Engineer: The binder covers a mostly helical surface of the cell division protein ZapA from Bacteroidota, with basic side chains, a hydrophobic patch and an adjoining loop.
The target sequence is: MDDFFEIKLMVGGCYYPLRIKRKDEFVYREAARRINDKLNRYIERYPNLRKEDYYVMTAIHISVVNIMWESFNDTTPYKEKIRQLDKELESFLNCESEPEDKQ
The starting nanobody, numbered sequentially along its chain, is: QVKLEESGGGSVQAGGSLRLSCAASGHVSSINVMGWFRQVPGKEREGVARINTDEGFTWYADSVRDRFTISQDNAKNTVYLQMNSLKLEDTAIYYCTLVQLVSGGSLTLQRVWGQGTQVTVSS

The predicted pose of the binder on its target:
């Protein structure tokens, strides 16, 4: 039986409430641990950025790894995956400035 | 350009062990995924094991779980596949592969394959 309950995940020194299935708790806590590890690595490597900048860098890092991880077993031509990745990265970067685009 | 150099294949009796190596050279990003596929003649390549070389997280196919171990030496851009308790069905050509993002004006997803290493398990 899948029961939902609330947990609070600590990320970047703050608690974030989530409603999750009880059987998934370990995965969510492991995800938070991995996010915190990347945040700390970016804070150490690039001091003097805004706190939100570290979250953006972490999100990009996770997305890049996820795409590579998915692509490892998928031998579909990589041109389509490159277009998808470019679109995702452009979306993340546009919150500060727009990159130069071709139409 | 990235190049993969494979070594460590060969013949072994069932129940034996082998260790494969794959060294990456050239423009290798610190964030990449490396691992092995294997191919039996007449069949499609199947994934065996992979590692996120930045964080060390691994994945294994069910058929090799608990018998094979993938590991890395980041100082040498090298990954290893320790193959224990080998079975006849492990006989195949083992291909190392690497996936990474590269920059050359726009972001590019790059996949590189090694030349393949024969592993033969005999009774």
């Amino acid at each position: 039986m899948d029961d939902f309950f609330e947990i609070k995940l600590m990320v970047g020194g703050c608690y974030y409430p989530l409603r999750i299935k009880r059987k998934d708790e370990f995965v969510y806590r492991e995800a938070a641990r991995r996010i915190n590890d990347k945040l700390n690595r970016y804070i150490e490597r690039y001091p003097n950025l805004r706190k939100e900048d570290y979250y953006v860098m972490t999100a990009i890092h996770i997305s890049v790894v996820n795409i590579m991880w998915e692509s490892f077993n998928d031998t579909t031509p990589y041109k389509e995956k490159i277009r998808q990745l470019d679109k995702e990265l452009e979306s993340f970067l546009n919150c500060e400035s727009e990159p130069e685009d071709k139409q | 350009q990235v190049k993969l150099e494979e070594s460590g294949g060969g013949s072994v009796q069932a129940g034996g062990s082998l260790r494969l190596s794959c060294a990456a050279s050239g423009h290798v990003s610190s964030i990449n995924v490396m691992g092995w596929f294997r191919q039996v003649p007449g069949k499609e390549r199947e994934g065996v094991a992979r590692i996120n070389t930045d964080e060390g997280f691994t994945w294994y196919a069910d058929s090799v779980r608990d018998r094979f171990t993938i590991s890395q030496d980041n100082a040498k851009n090298t990954v290893y596949l320790q193959m224990n308790s080998l079975k006849l069905e492990d006989t195949a050509i083992y291909y190392c592969t690497l996936v990474q993002l590269v920059s050359g004006g726009s972001l590019t997803l790059q996949r590189v394959w090694g030349q393949g290493t024969q592993v033969t398990v005999s009774s």

Analyst: Every structure and outcome here is computed, and none comes from an assay. The starting nanobody, our first parent, has no reliable predicted pose.

Engineer: Suppose the parent acquires L109→S and R111→M in CDR3. Which way does binding move?

Analyst: Downward, the prediction says. Neither design settles on the target, so contacts cannot explain the drop. The parent stays.

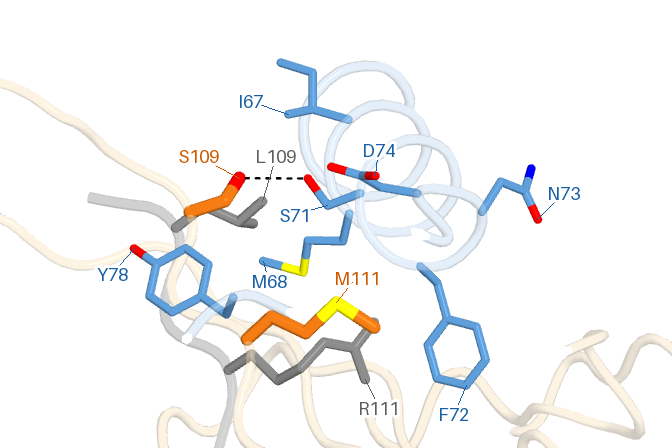
Binder substitutions L109→S and R111→M by target M68, S71 and F72, with old side chains gray, new ones orange and target residues blue. Dashes in these pictures mark polar contacts in a single prediction; the text goes by what most predictions agree on, which may be fewer bonds.

Engineer: Determine whether binding rises after G35→V in CDR1 and V99→I in CDR3.

Analyst: No, predicted binding falls. Both add bulk, but there is still no dependable pose to interpret, and neither is kept.

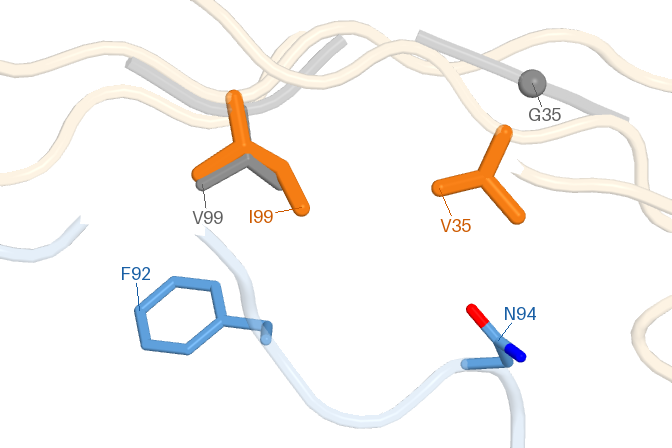
G35→V and V99→I by target F92 and N94, with the old binder laid onto the new pose.

Engineer: Tighter or looser after R50→K and D54→E in CDR2?

Analyst: Tighter, as modelled, and a defined pose appears. Binder K50 lies against target W69 and F72, hydrogen bonding to N73 and the W69 backbone. Binder E54 forms a salt bridge with target R41 and a hydrogen bond with H61, perhaps because glutamate reaches farther than aspartate. The pair shares the credit, and this candidate becomes the parent.

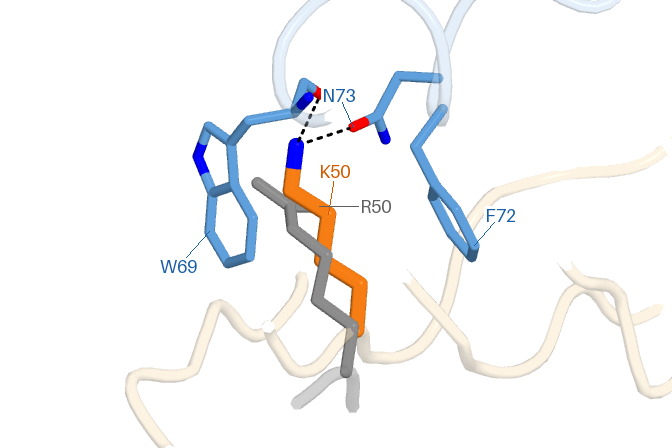
R50→K by target W69, F72 and N73.

Engineer: If this parent takes I31→V and G35→R in CDR1, where does binding go?

Analyst: Down, most likely, and the pose becomes uncertain. In the parent, I31 rests on target H61 and M68, while G35 grazes F72. Valine may fall short, or arginine may crowd the interface. Both are dropped.

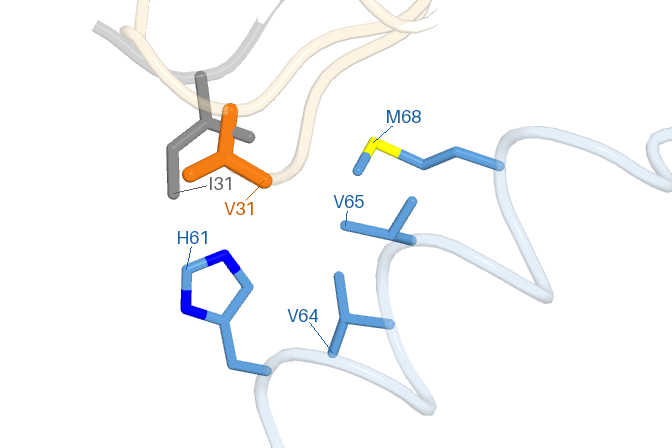
I31→V by target H61, V64, V65 and M68.

Engineer: Does binding rise with E55→R in CDR2 and V99→M in CDR3?

Analyst: No, it is predicted to fall, leaving no clear pose. The parent's E55 pairs with target K38, which arginine would probably repel. Its V99 sits on target M68 and F72, where methionine may fit less well. The parent stays.

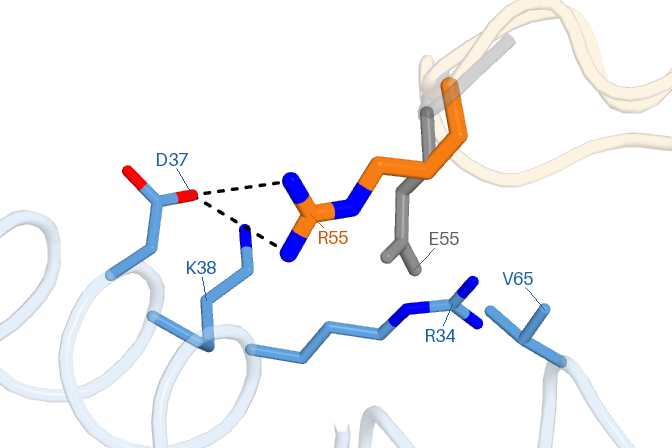
E55→R by target R34, D37 and K38.

Engineer: Tighter or looser with T58→I in CDR2 and R111→T?

Analyst: Much looser in the prediction, with no trustworthy pose. Binder T58 only brushes target W69, but R111 lies against target F72 and hydrogen bonds to the backbone of S71, F72 and D74. Threonine is probably too short to do that. Neither carries forward.

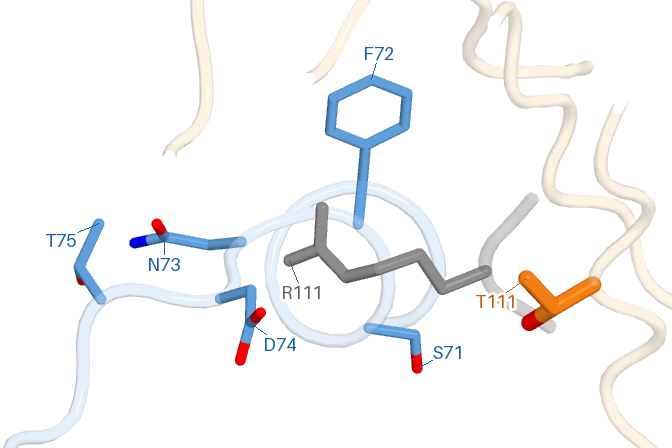
R111→T by target S71, F72 and D74.

Engineer: Imagine the parent with K50→R and R111→N. Which direction then?

Analyst: Sharply downward, by computation, and the pose is unresolved. The reversion alters the binder's contact with target W69, F72 and N73, while asparagine lacks the reach and charge of R111. Either could matter, and both are discarded.

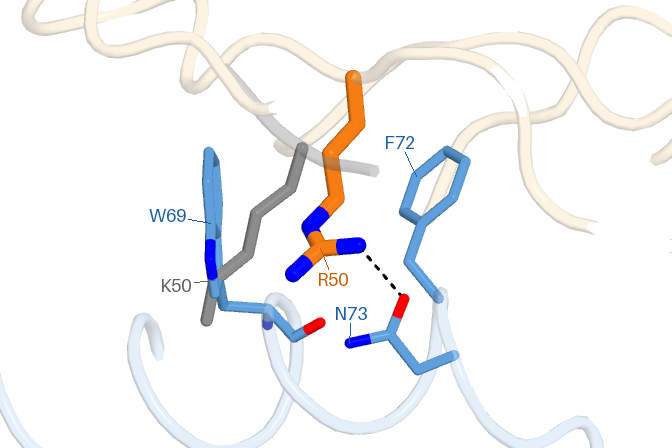
K50→R by target W69, F72 and N73.

Engineer: Determine whether binding rises after L109→I and R111→F.

Analyst: No, modelled binding falls, again without a firm pose. The parent's L109 touches target S71, and isoleucine changes its shape. Phenylalanine might pack near target F72, but its ring cannot supply arginine's hydrogen bonds. The parent stands.

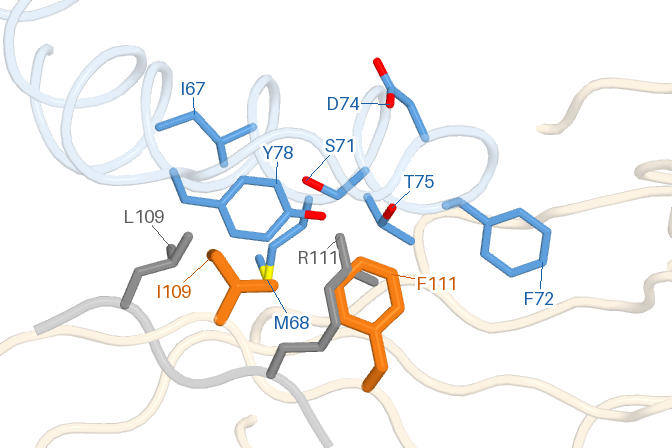
L109→I and R111→F by target M68, S71 and F72.

Engineer: Tighter or looser after F57→D in CDR2 and L101→P in CDR3?

Analyst: Much tighter, as predicted. Binder F57 lies against target R34 and W69, whereas D57 makes a salt bridge with R34. Binder E55 now also pairs with target R33 and packs against R34, despite nearing the like-charged E30. Binder P101 keeps leucine's contact with target M68, gives up V64, and may stiffen the loop.

Elsewhere, binder I31 leaves target M68, and the hydrogen bonds from K50 to target N73 and from R111 to target S71 go. Better charge matching plausibly outweighs these losses, though proline's share is unknown. This is the new parent.

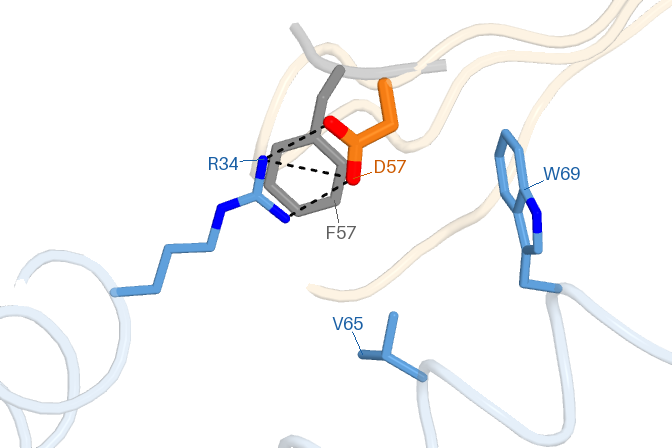
F57→D by target R34, V65 and W69.

Engineer: Say it acquires G105→R and S106→K in CDR3. Where does binding head?

Analyst: Probably nowhere; the prediction stays about flat. Neither position holds a lasting target contact before or after, so the added charges seem to find no partner. The parent is unchanged.

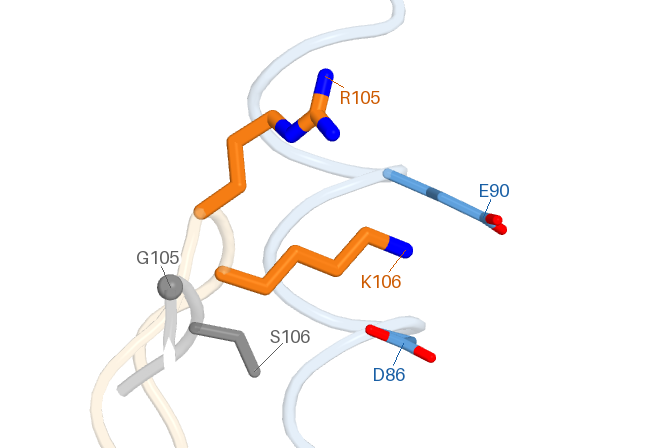
G105→R and S106→K with target D86 and E90.

Engineer: Does binding rise after E55→I and D57→Q?

Analyst: No, computed binding falls steeply. Binder I55 still leans on target R34, and Q57 touches W69, but the salt bridges from these positions to R33, R34 and K38 vanish. Binder E54 picks up target K38, apparently too little to compensate. This basic patch seems to need acids, so the parent keeps both.

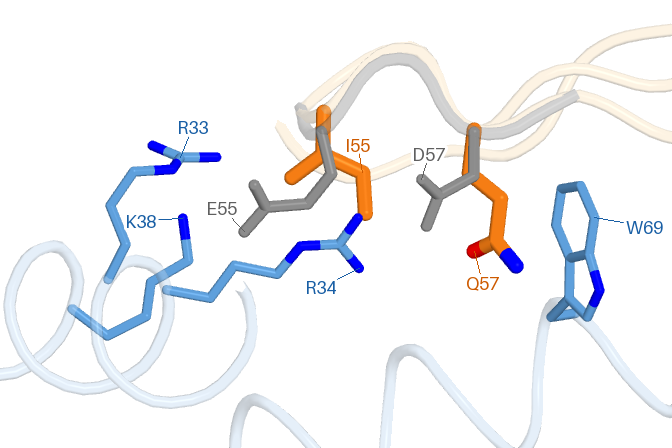
E55→I and D57→Q by target R33, R34, K38 and W69.

Engineer: Tighter or looser with S30→L in CDR1 and E54→P?

Analyst: Far looser, as modelled. Binder S30 only skims target R41, and L30 makes no steady contact. Proline forfeits E54's bonds to target R41 and H61, and neighbouring E55 loses its bridges to target R33 and R34. Proline may distort the loop as well as remove a charge. Both are set aside.

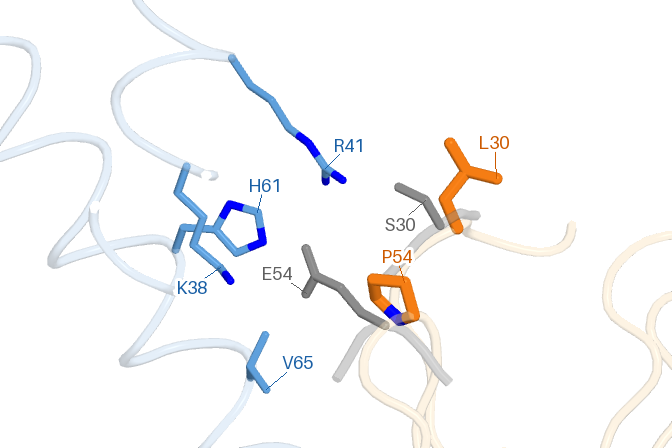
S30→L and E54→P by target K38, R41 and H61.

Engineer: If the parent gains V33→I in CDR1 along with K50→R, how does binding move?

Analyst: It is expected to stay about level. Binder I33 covers target M68, W69 and F72 just as valine does. Binder R50 keeps lysine's contacts and adds a hydrogen bond to target N73. Arginine thus looks tolerable here, which hints that R111→N drives the earlier K50→R candidate's drop, although the parents differ. Neither is adopted.

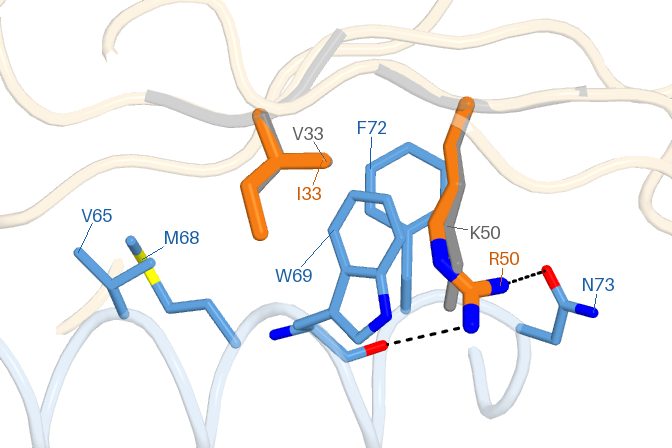
V33→I and K50→R by target M68, W69, F72 and N73.

Engineer: Determine whether binding rises after W59→T in CDR2 and R111→Y.

Analyst: No, it falls a long way in the prediction. Binder T59 retains target W69 but loses tryptophan's contact with N73. Binder Y111 trades the hydrogen bond to the target F72 backbone for one to S71, and touches Y78. Framework F37 loses target N73 and T75, and framework W113 loses T75, suggesting a loosened hold on the loop. The parent stays.

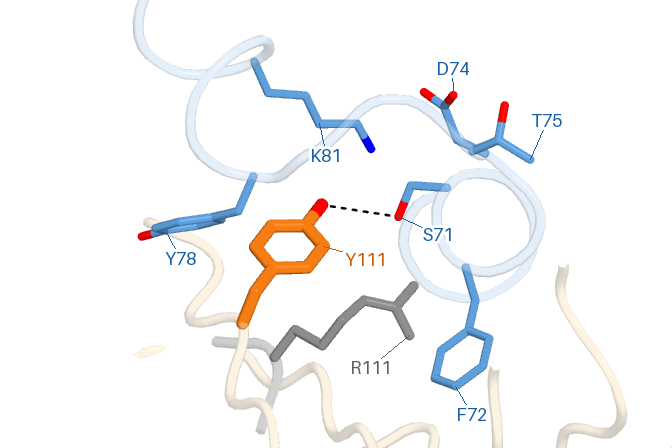
R111→Y by target S71, F72 and Y78.

Engineer: Tighter or looser after K50→S and L109→M?

Analyst: Predicted to be much looser, with no convincing pose. Serine is probably too short to span target W69 and F72 and reach the W69 backbone, as lysine and arginine do. Methionine may also disturb binder L109's contact with target M68. Neither is retained.

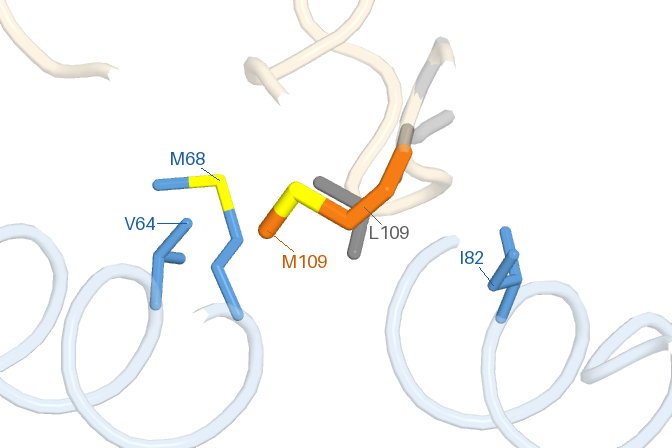
L109→M by target V64, M68 and I82, with the variant laid onto the earlier design's pose.

Engineer: Suppose we add I31→Y in CDR1 and T108→L in CDR3. Which way does binding go?

Analyst: Probably neither way. Binder Y31 keeps isoleucine's contact with target H61 and adds V65. Binder L108 reaches target I82, where threonine has no steady partner. The extra packing brings no clear predicted gain, so the parent remains.

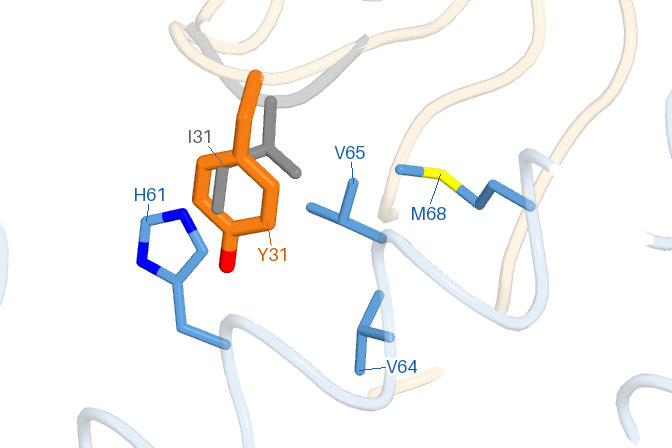
I31→Y by target H61 and V65.

Engineer: Does binding rise with M34→F in CDR1 and T58→I?

Analyst: No, modelled binding is about flat. Before and after, binder position 34 just grazes target F72, and 58 just grazes W69. Tolerance of I58 here points toward R111→T as the cause of their earlier joint drop, albeit on another parent. Neither substitution is kept.

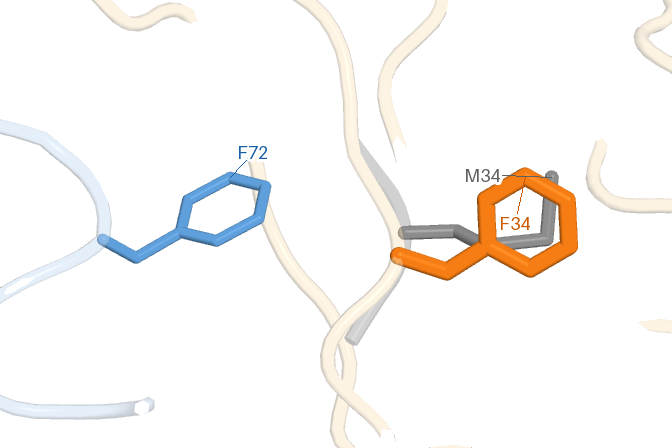
M34→F by target F72.

Engineer: Tighter or looser after E54→I and, in CDR3, L107→M?

Analyst: Much looser, by prediction. Binder I54 only brushes target H61 and V65, losing glutamate's salt bridge and hydrogen bond, and E55 loses target R33. Binder position 107 gives up merely a faint touch on target V64. As with proline, the missing acid is the likelier cause. The parent holds.

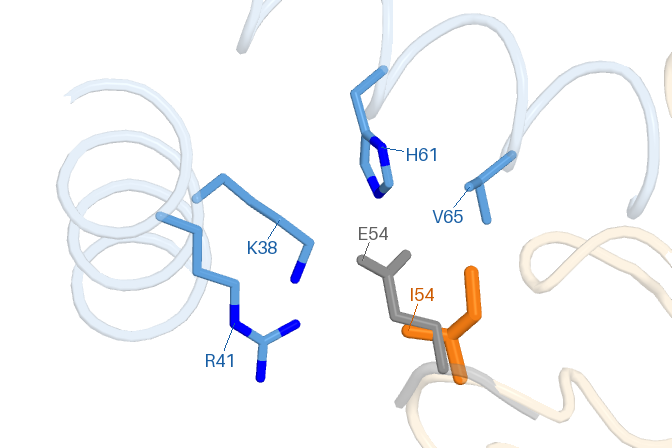
E54→I by target R41, H61 and V65.

Engineer: And if the parent takes N52→F in CDR2 with L107→M, where does binding move?

Analyst: Downward, most likely. Binder F52 keeps asparagine's contact with target W69 and adds V65, while M107 grazes target Y78 instead of V64. The contacts do not explain the loss, and L107→M is never tried alone. The parent stays.

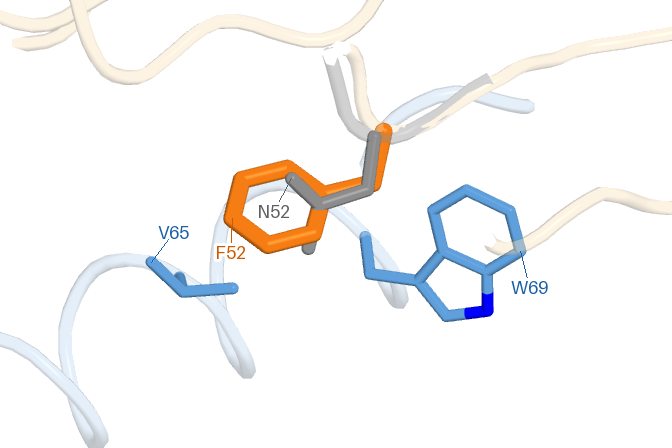
N52→F by target V65 and W69.

Engineer: Which design is best overall?

Analyst: The one carrying R50→K, D54→E, F57→D and L101→P. Its predicted binding is far better than the start's, with moderate confidence in the interface.
Its sequence is: QVKLEESGGGSVQAGGSLRLSCAASGHVSSINVMGWFRQVPGKEREGVAKINTEEGDTWYADSVRDRFTISQDNAKNTVYLQMNSLKLEDTAIYYCTLVQPVSGGSLTLQRVWGQGTQVTVSS

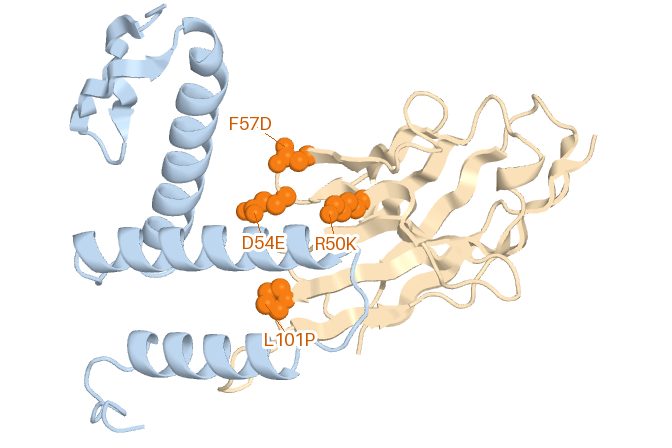
The whole final complex, with the target pale blue, the binder pale orange and side chains that differ from the start as orange spheres.

Engineer: So what does this target want from a binder?

Analyst: The predictions favor acids in CDR2 facing the target's basic residues: E54 for R41 and H61, E55 for R33, R34 and K38, and D57 for R34. They favor nonpolar cover for target M68, W69 and F72, supplied by binder V33, V99, P101 and L109, with W59 on W69 and framework F37 and W113 against the target's loop. They also favor long, basic side chains at binder 50 and 111 that hydrogen bond to the target backbone.

Because substitutions come in pairs, each single assignment is an inference. Still, the predictions argue against removing or reversing the acids, shortening position 50, or replacing R111, and they show no clear reward for extra bulk or positive charge at the margins.